# Redesigning a minibinder for glucosamine 6-phosphate N-acetyltransferase 1

The target was glucosamine 6-phosphate N-acetyltransferase 1 from Dictyostelium discoideum.

Target sequence: MSSIVDDGISFRPLDIDDFDKGYSECLQQLTEAKFTKEQFIERFNQIKKQSDTYFLIVAVDVKLNKIIACGSLFVEKKFIRNCGKCGHIEDIVVNNNYRGKNLGLRIIEQLKCIGSQAGCYKIILDCSEANVKFYEKCKFERKGVQMSIYLPTPPKL

Starting binder: SREEMRDELSDMIVHLASMKLLAKKMLKKAKKSGSKKDMADWKKFNAKTKAFEKAWLALKAKYNA

A model of the two together, with the target as the first chain:
């Protein structure tokens, strides 16, 4: 079955050929995401080995065959909630030239649906203060603050 | 292999999400417009989506067992 197309845009899983469809360029709008095709393939294969845990999705402009948005869901298995699962939304990016198509909302709705189908009892994310109102529009509630520590690159072994 | 079938079935979750979201969107549009034909057509699509989900879950259970 081919992907469903809505308003010229199709959502599908990340594919091994997506390096050539602008995946790195799309991610770079969010943060540092420069990598070679070889690095992409290696990481893609690592993630694919855990396909029930990692759900990386892309939005494709079907006419251009170009990635214009991406997002991911990580499914954390837990013992609480009677061996429940918690979904984590990560790395949401929308191509700036595609504003006005509600891609941010559409990605989040895709990931919420995926998390529900995967059996998650809740889905969480972290965002900047600037994005709180957007995620509240997506029906998320503000719950707390993110704490982080950056670690030095480990020495090569 | 069972692993290959499991991986293919896991990828289908994204497509199933798209089908469900499209059905939800179009049922809302049909309700707003008052079109009885559109409502009937998208109800049928939604029913087929639910049947597909059932089949997908059964296959997923088979290859994860």

All structures and effects on binding described here were computed predictions, plausible but never measured.

## 1. Ser10 to Tyr, His15 to Ala, Ala17 to Trp

All three substitutions fell in the first helix of the starting binder, which had no reliable placement on the target. From what the model said, they likely diminished binding. The mutant could not be placed either, so no contacts explained the result, and the starting sequence remained the working design.

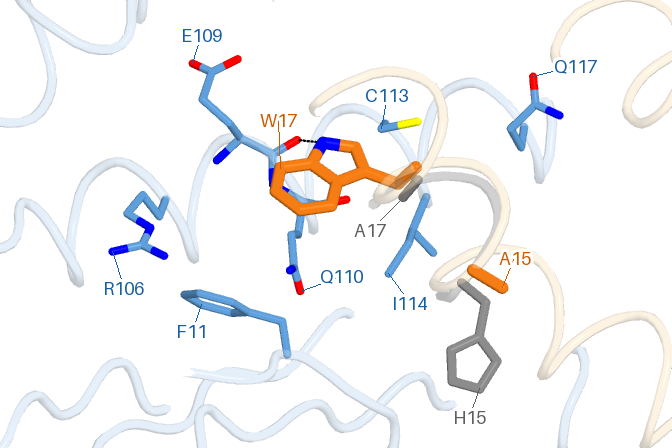
Ala17 to Trp and His15 to Ala, with old side chains gray, new ones orange, and target residues including Phe11, Gln110 and Cys113 blue. The close-ups each come from a single predicted structure, whose polar contacts are dashed; only those that persist from model to model count as bonds in the text.

## 2. Ser10 to Asp, His15 to Glu, Leu57 to Asn

Binder Ser10 and His15 lay in the first helix and Leu57 in the second, none with assignable contacts. With these substitutions, predicted affinity rose, and the mutant became the working design.

The binder now docked. Asp10 hydrogen-bonded to target Ser51 and lay against Phe55, Glu15 bonded to the backbone of target Ile4, and Asn57 made no lasting contact. The new polar contacts may have helped, but no single substitution could be credited.

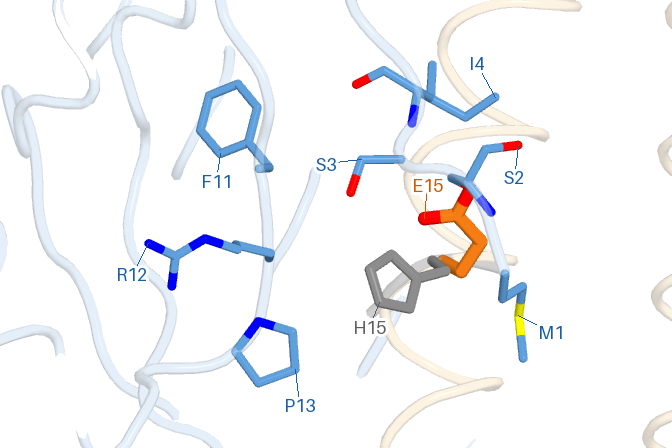
His15 to Glu, with target Met1 through Ile4 and Phe11 through Pro13.

## 3. Glu15 to His

Restoring histidine removed the glutamate that bonded to the backbone of target Ile4. For this reversion, modelled binding was lower, so Glu15 stayed. His15 rested against target Met1 and Arg12 without making that bond, and binder Phe45 lost touch with target Ile4. A carboxylate probably suited the exposed backbone of the target's N-terminus better.

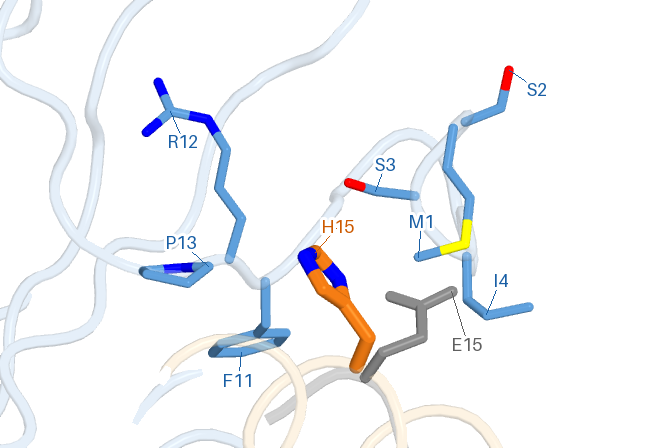
Glu15 to His, with target Met1, Ile4 and Arg12.

## 4. Glu8 to Pro

Binder Glu8, in the first helix, had no persistent target contact. Predicted affinity for the proline variant went down, and it was dropped. Pro8 made no lasting contact either, but binder Glu15 lost its bond to target Ile4. Proline lacks the amide hydrogen a helix needs, so it may have distorted the binding helix.

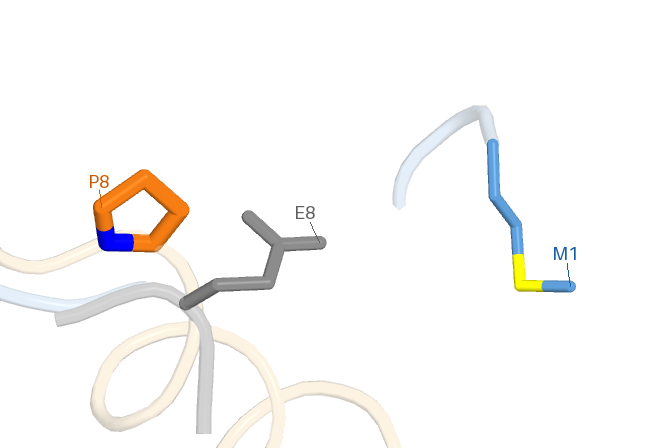
Glu8 to Pro, with target Met1.

## 5. Val14 to Gly

Val14, midway along the binder's first helix, nestled against target Arg12, Pro13 and Ile57. Predicted binding with glycine worsened sharply, and valine was kept. The mutant no longer docked convincingly. Glycine probably both emptied a hydrophobic contact and loosened the helix.

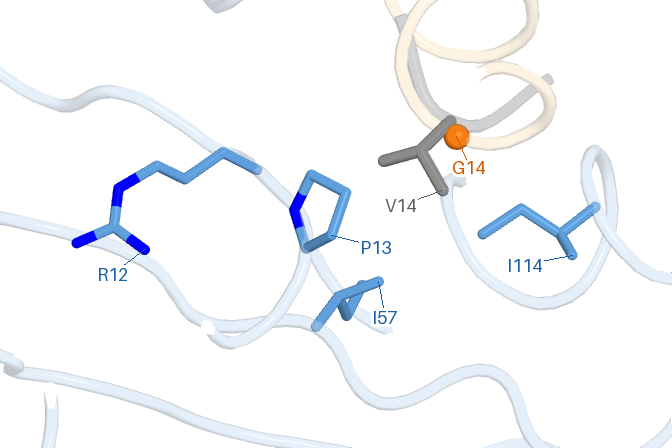
Val14 to Gly, with target Arg12, Pro13, Ile57 and Ile114.

## 6. Ser18 to Met

One turn further along, binder Ser18 touched target Ile4 and hydrogen-bonded to Gln110. The short version for methionine was weaker predicted binding, so serine stayed. Met18 reached target Ile4 and Phe11 but bonded to Gln110 only through a backbone contact, while binder Glu15 lost its bond to Ile4. The added bulk apparently did not repay the disturbed polar contacts.

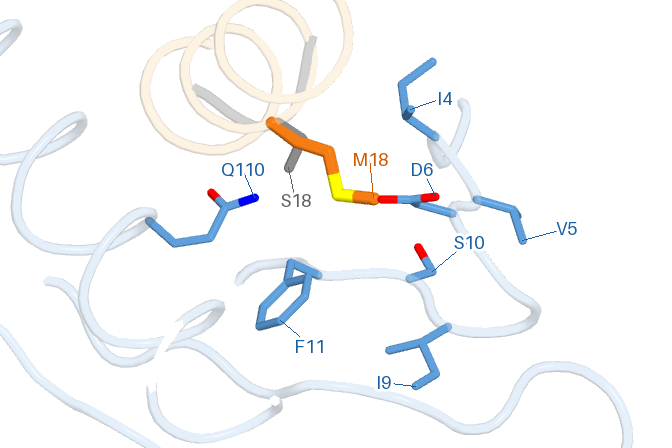
Ser18 to Met, with target Ile4, Phe11 and Gln110.

## 7. Ile13 to Val

Ile13, in the binder's first helix, lay against target Phe55, Gln117 and Ala118. By the model's account, valine likely had little effect on binding, and it was not adopted. Val13 touched target Phe55, Ile114 and Gln117. Binder Asp10 and Asp11 picked up contacts while Glu15 lost its backbone bond, so gains and losses may have cancelled.

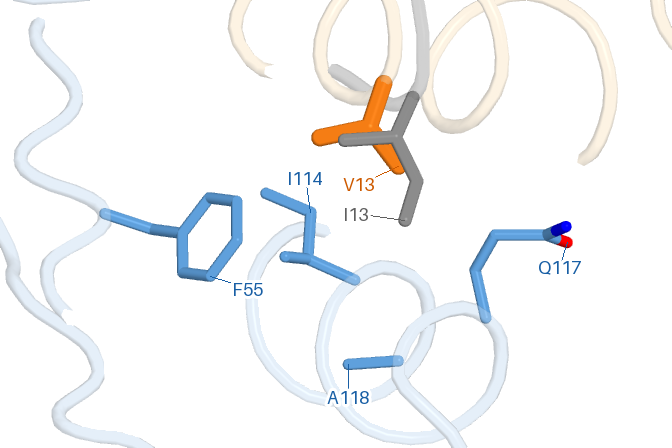
Ile13 to Val, with target Phe55, Ile114, Gln117 and Ala118.

## 8. Phe45 to Leu

Phe45 reached from the binder's second helix to target Ile4. With leucine, computed affinity rose, and this became the working design. Leu45 itself had no stable target contact, but binder Ala17 gained a backbone hydrogen bond to target Gln117. The benefit was presumably indirect, perhaps because the smaller side chain let the first helix sit better.

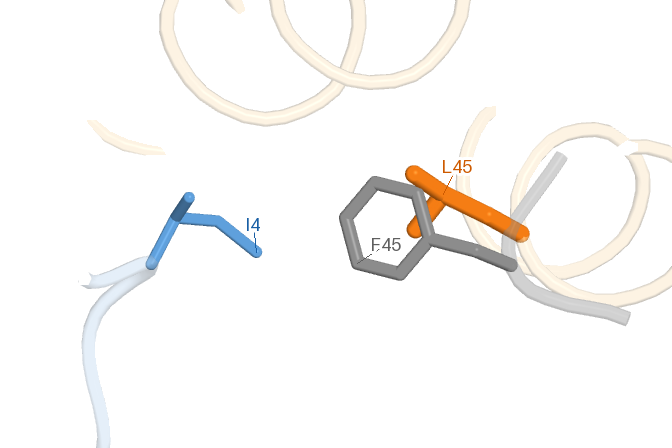
Phe45 to Leu, with target Ile4.

## 9. Asp10 to Tyr, Lys20 to Gln, Lys60 to Tyr

Binder Asp10 now formed a salt bridge with target Lys48 and a hydrogen bond with Ser51. Binder Lys20 touched target Cys113 and bonded to Gln117, which Lys60 only grazed from the binder's second helix. For the triple mutant, predicted binding was far lower, and it was discarded. No reliable complex emerged. Lost polar contacts or tyrosine's bulk could have been responsible, but the effects could not be separated.

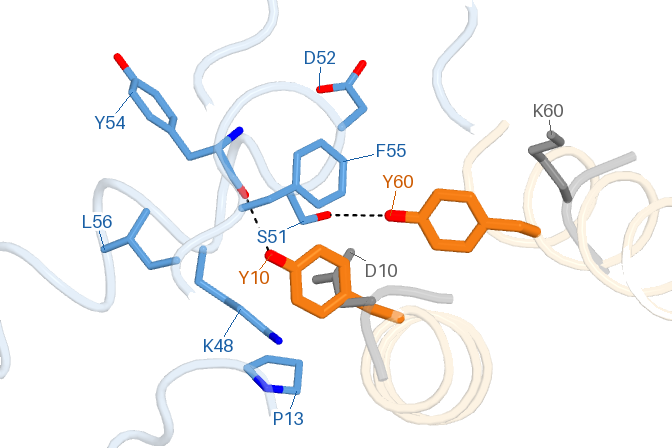
Asp10 to Tyr and Lys60 to Tyr, with target Lys48, Ser51 and Phe55.

## 10. Val14 to Ile

In the working design, Val14 contacted target Phe11, Arg12 and Pro13. Predicted affinity for the isoleucine variant went down, so valine remained. Ile14 touched target Arg12, Pro13, Ile57 and Ile114, but binder Ala17 lost its bond to target Gln117. Even one extra carbon may have nudged the helix out of position.

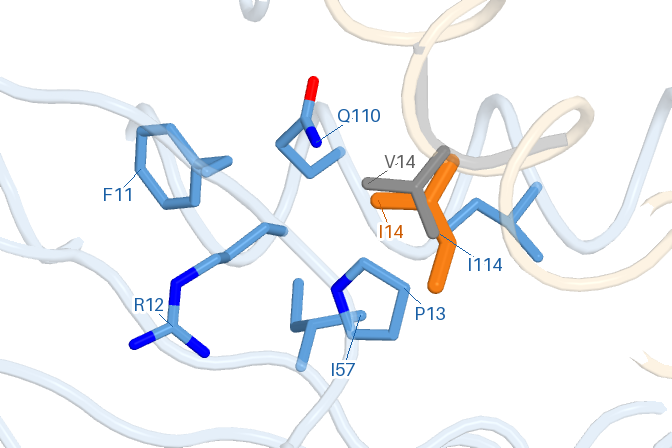
Val14 to Ile, with target Phe11, Arg12, Pro13, Ile57 and Ile114.

## 11. Val14 to Asp, Lys20 to Gln, Lys25 to Tyr

Along the binder's first helix, Val14 met target Phe11 through Pro13, Lys20 met target Cys113 and Gln117, and Lys25 formed a salt bridge with target Asp6. Modelled binding with all three replaced worsened greatly, and none was kept. The binder had no dependable placement. Burying a charge at position 14 was a plausible cause, though either lysine could also have mattered.

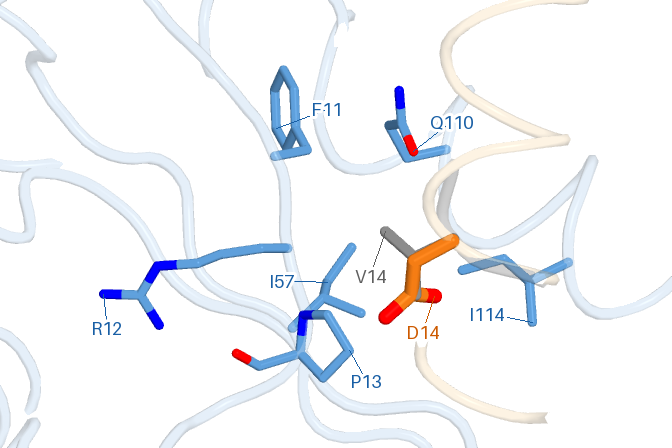
Val14 to Asp, overlaid on the earlier design's pose, with target Phe11, Pro13 and Ile57.

## 12. Lys25 to Leu

This mutant changed only binder Lys25, the partner of target Asp6. In short, leucine was predicted to bind far worse, and lysine stayed. The model could no longer settle on a docked arrangement. Leucine cannot pair with a carboxylate, which suggested that the salt bridge anchored this end of the helix.

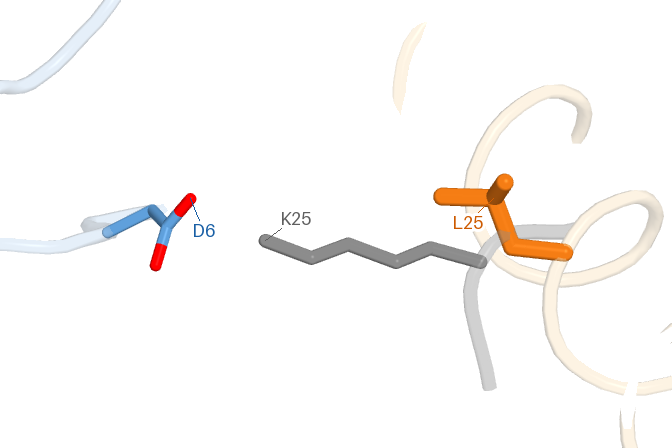
Lys25 to Leu, with target Asp6.

## 13. Glu15 to Leu

Binder Glu15 touched target Ser3 and bonded to the backbone of Ile4. According to the model, leucine likely diminished binding, and it was set aside. Leu15 lay against target Met1, Ser3 and Ile4 without a hydrogen bond, and binder Ala17 lost its bond to target Gln117. As with histidine, surface contact seemed a poor substitute for bonding to the backbone.

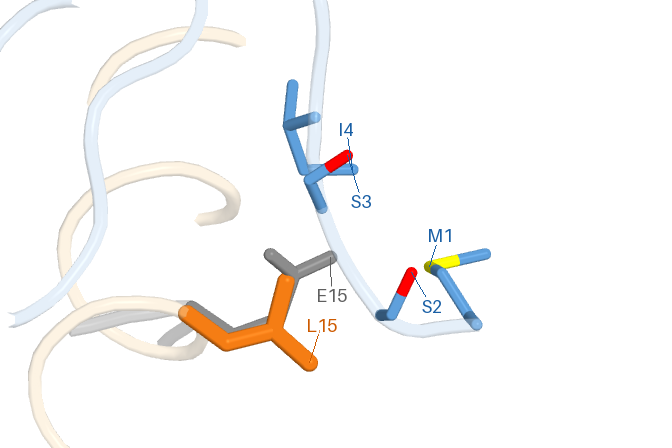
Glu15 to Leu, with target Met1 through Ile4.

## 14. Ala17 to Gln

Ala17 presented its methyl group from the binder's first helix to target Cys113. For glutamine, expected binding was much lower, so alanine was retained. No credible docking remained. The helix probably approached the target too closely here to accommodate a long polar side chain.

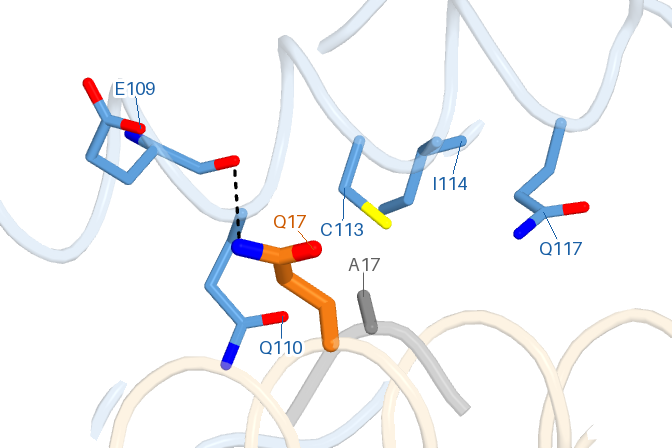
Ala17 to Gln, with target Gln110, Cys113, Ile114 and Gln117.

## 15. Leu22 to Trp

Binder Leu22, late in the first helix, leaned on target Ile4. Predicted affinity for the tryptophan variant stayed about the same, and the working design kept leucine. Trp22 touched target Ile4 and Asp6, while binder Arg6 shifted from target Asp52 to Ser51. There seemed to be room for a large ring, but little to gain from it.

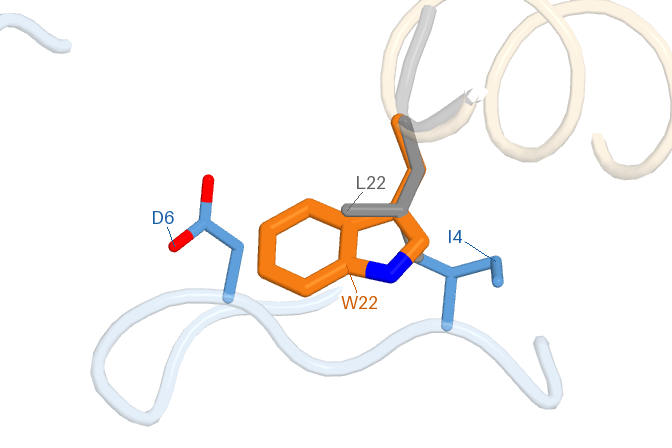
Leu22 to Trp, with target Ile4 and Asp6.

## 16. Leu21 to His

The neighbouring binder residue, Leu21, lay across Glu109 and Gln110 of a target helix. Computed binding with histidine worsened, and leucine stayed. His21 touched target Arg106 and hydrogen-bonded to Glu109, but binder Asp10 lost its bond to target Ser51, and binder Ile13 lost contacts with target Phe55 and Gln117. The new bond may have come at the cost of tilting the helix.

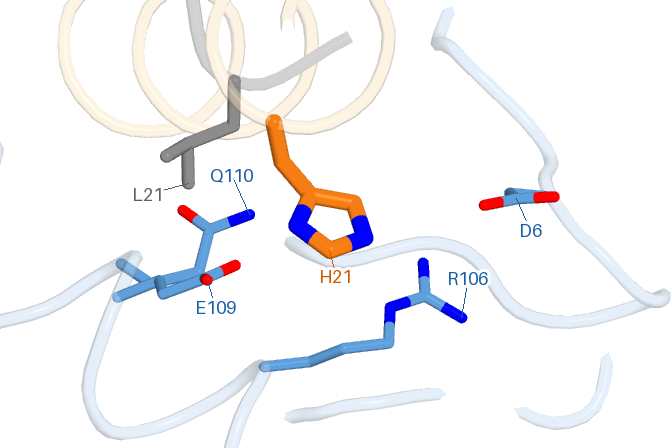
Leu21 to His, with target Arg106, Glu109 and Gln110.

## 17. Asp10 to Ser

Restoring the binder's original serine removed the aspartate that paired with target Lys48 and bonded to Ser51. The short version was far better predicted binding, and this became the working design.

Ser10 bonded to the backbone of target Ser51 and lay against Phe55. Binder Arg6 gained a bond to the backbone of target Lys49, and binder Asp7 one to Ser51, although binder Ile13 and Ala17 lost their backbone bonds to target Gln117. The smaller residue probably let the start of the helix seat more closely, outweighing the salt bridge.

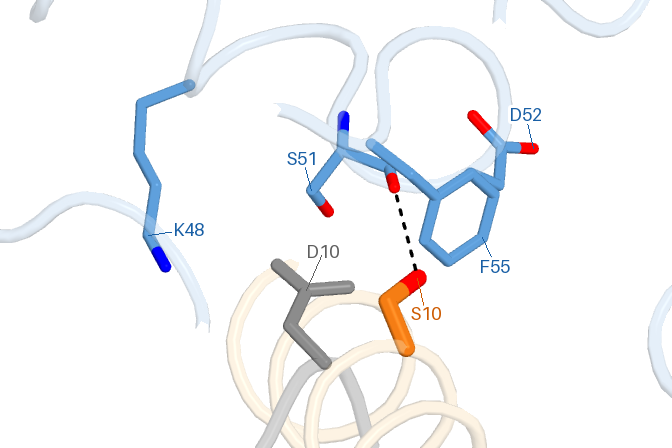
Asp10 to Ser, with target Lys48, Ser51, Asp52 and Phe55.

## 18. Asp7 to Asn

Binder Asp7, early in the first helix, hydrogen-bonded to target Ser51. From what the model said, asparagine likely made no real difference to binding, so aspartate remained. Asn7 kept the bond and touched target Lys48, which also formed a salt bridge with binder Asp11. The charge at position 7 appeared dispensable.

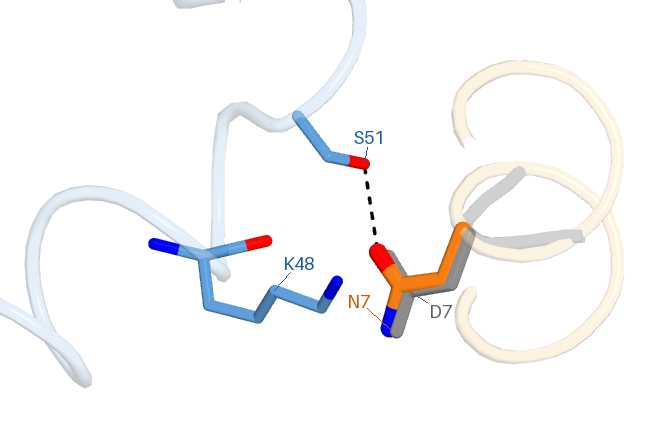
Asp7 to Asn, with target Lys48 and Ser51.

## 19. Glu15 to Gln

By now binder Glu15 hydrogen-bonded to target Ser2 and Ser3, including the latter's backbone. With glutamine, predicted affinity stayed about where it was, and glutamate was kept. Gln15 bonded to the backbone of target Ser2. Taken with histidine and leucine, this suggested that hydrogen bonding to the N-terminal backbone mattered more than charge.

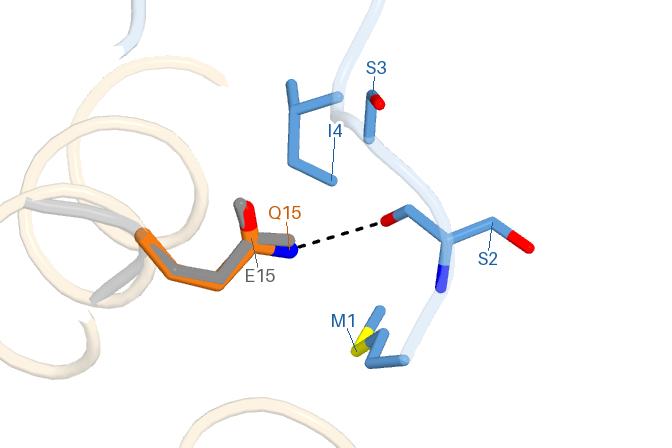
Glu15 to Gln, with target Met1, Ser2, Ser3 and Ile4.

## The best design and what the target favored

The best design was mutant 17, which carried His15 to Glu, Phe45 to Leu and Leu57 to Asn and was predicted to bind far better than the start. Position 10 had returned to serine, and Asn57 was never tested alone.

Final binder: SREEMRDELSDMIVELASMKLLAKKMLKKAKKSGSKKDMADWKKLNAKTKAFEKAWNALKAKYNA

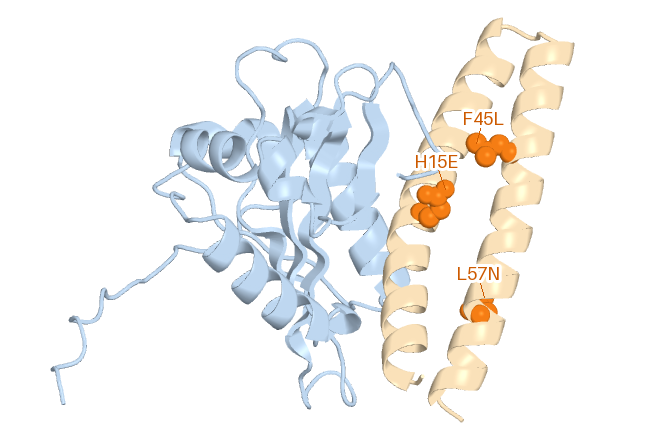
The final complex, with the target pale blue, the binder pale orange, and side chains that differ from the start as orange spheres.

The predictions favored an interface carried by the binder's first helix, with a closely fitted nonpolar centre. That meant isoleucine or valine at 13 against target Phe55, valine at 14 against target Pro13 and Ile57, alanine at 17 against target Cys113, and leucine at 21 across target Glu109 and Gln110. In the second helix, leucine was preferred to phenylalanine at 45.

Around that centre they favored polar side chains: serine at 10 and aspartate or asparagine at 7 for target Ser51, glutamate or glutamine at 15 for the target's N-terminus, serine at 18 for target Gln110, and lysine at 25 for target Asp6. Binder Arg6 and Lys20 also made hydrogen bonds, though neither was varied alone.

The predictions argued most strongly against glycine at 14, glutamine at 17 and losing the salt bridge at 25. They also disfavored proline in the binding helix, extra bulk at 14 or 18, and histidine at 21. New contacts at one position seldom helped when they came with lost hydrogen bonds elsewhere, unless, as with Ser10, the helix gained others in return.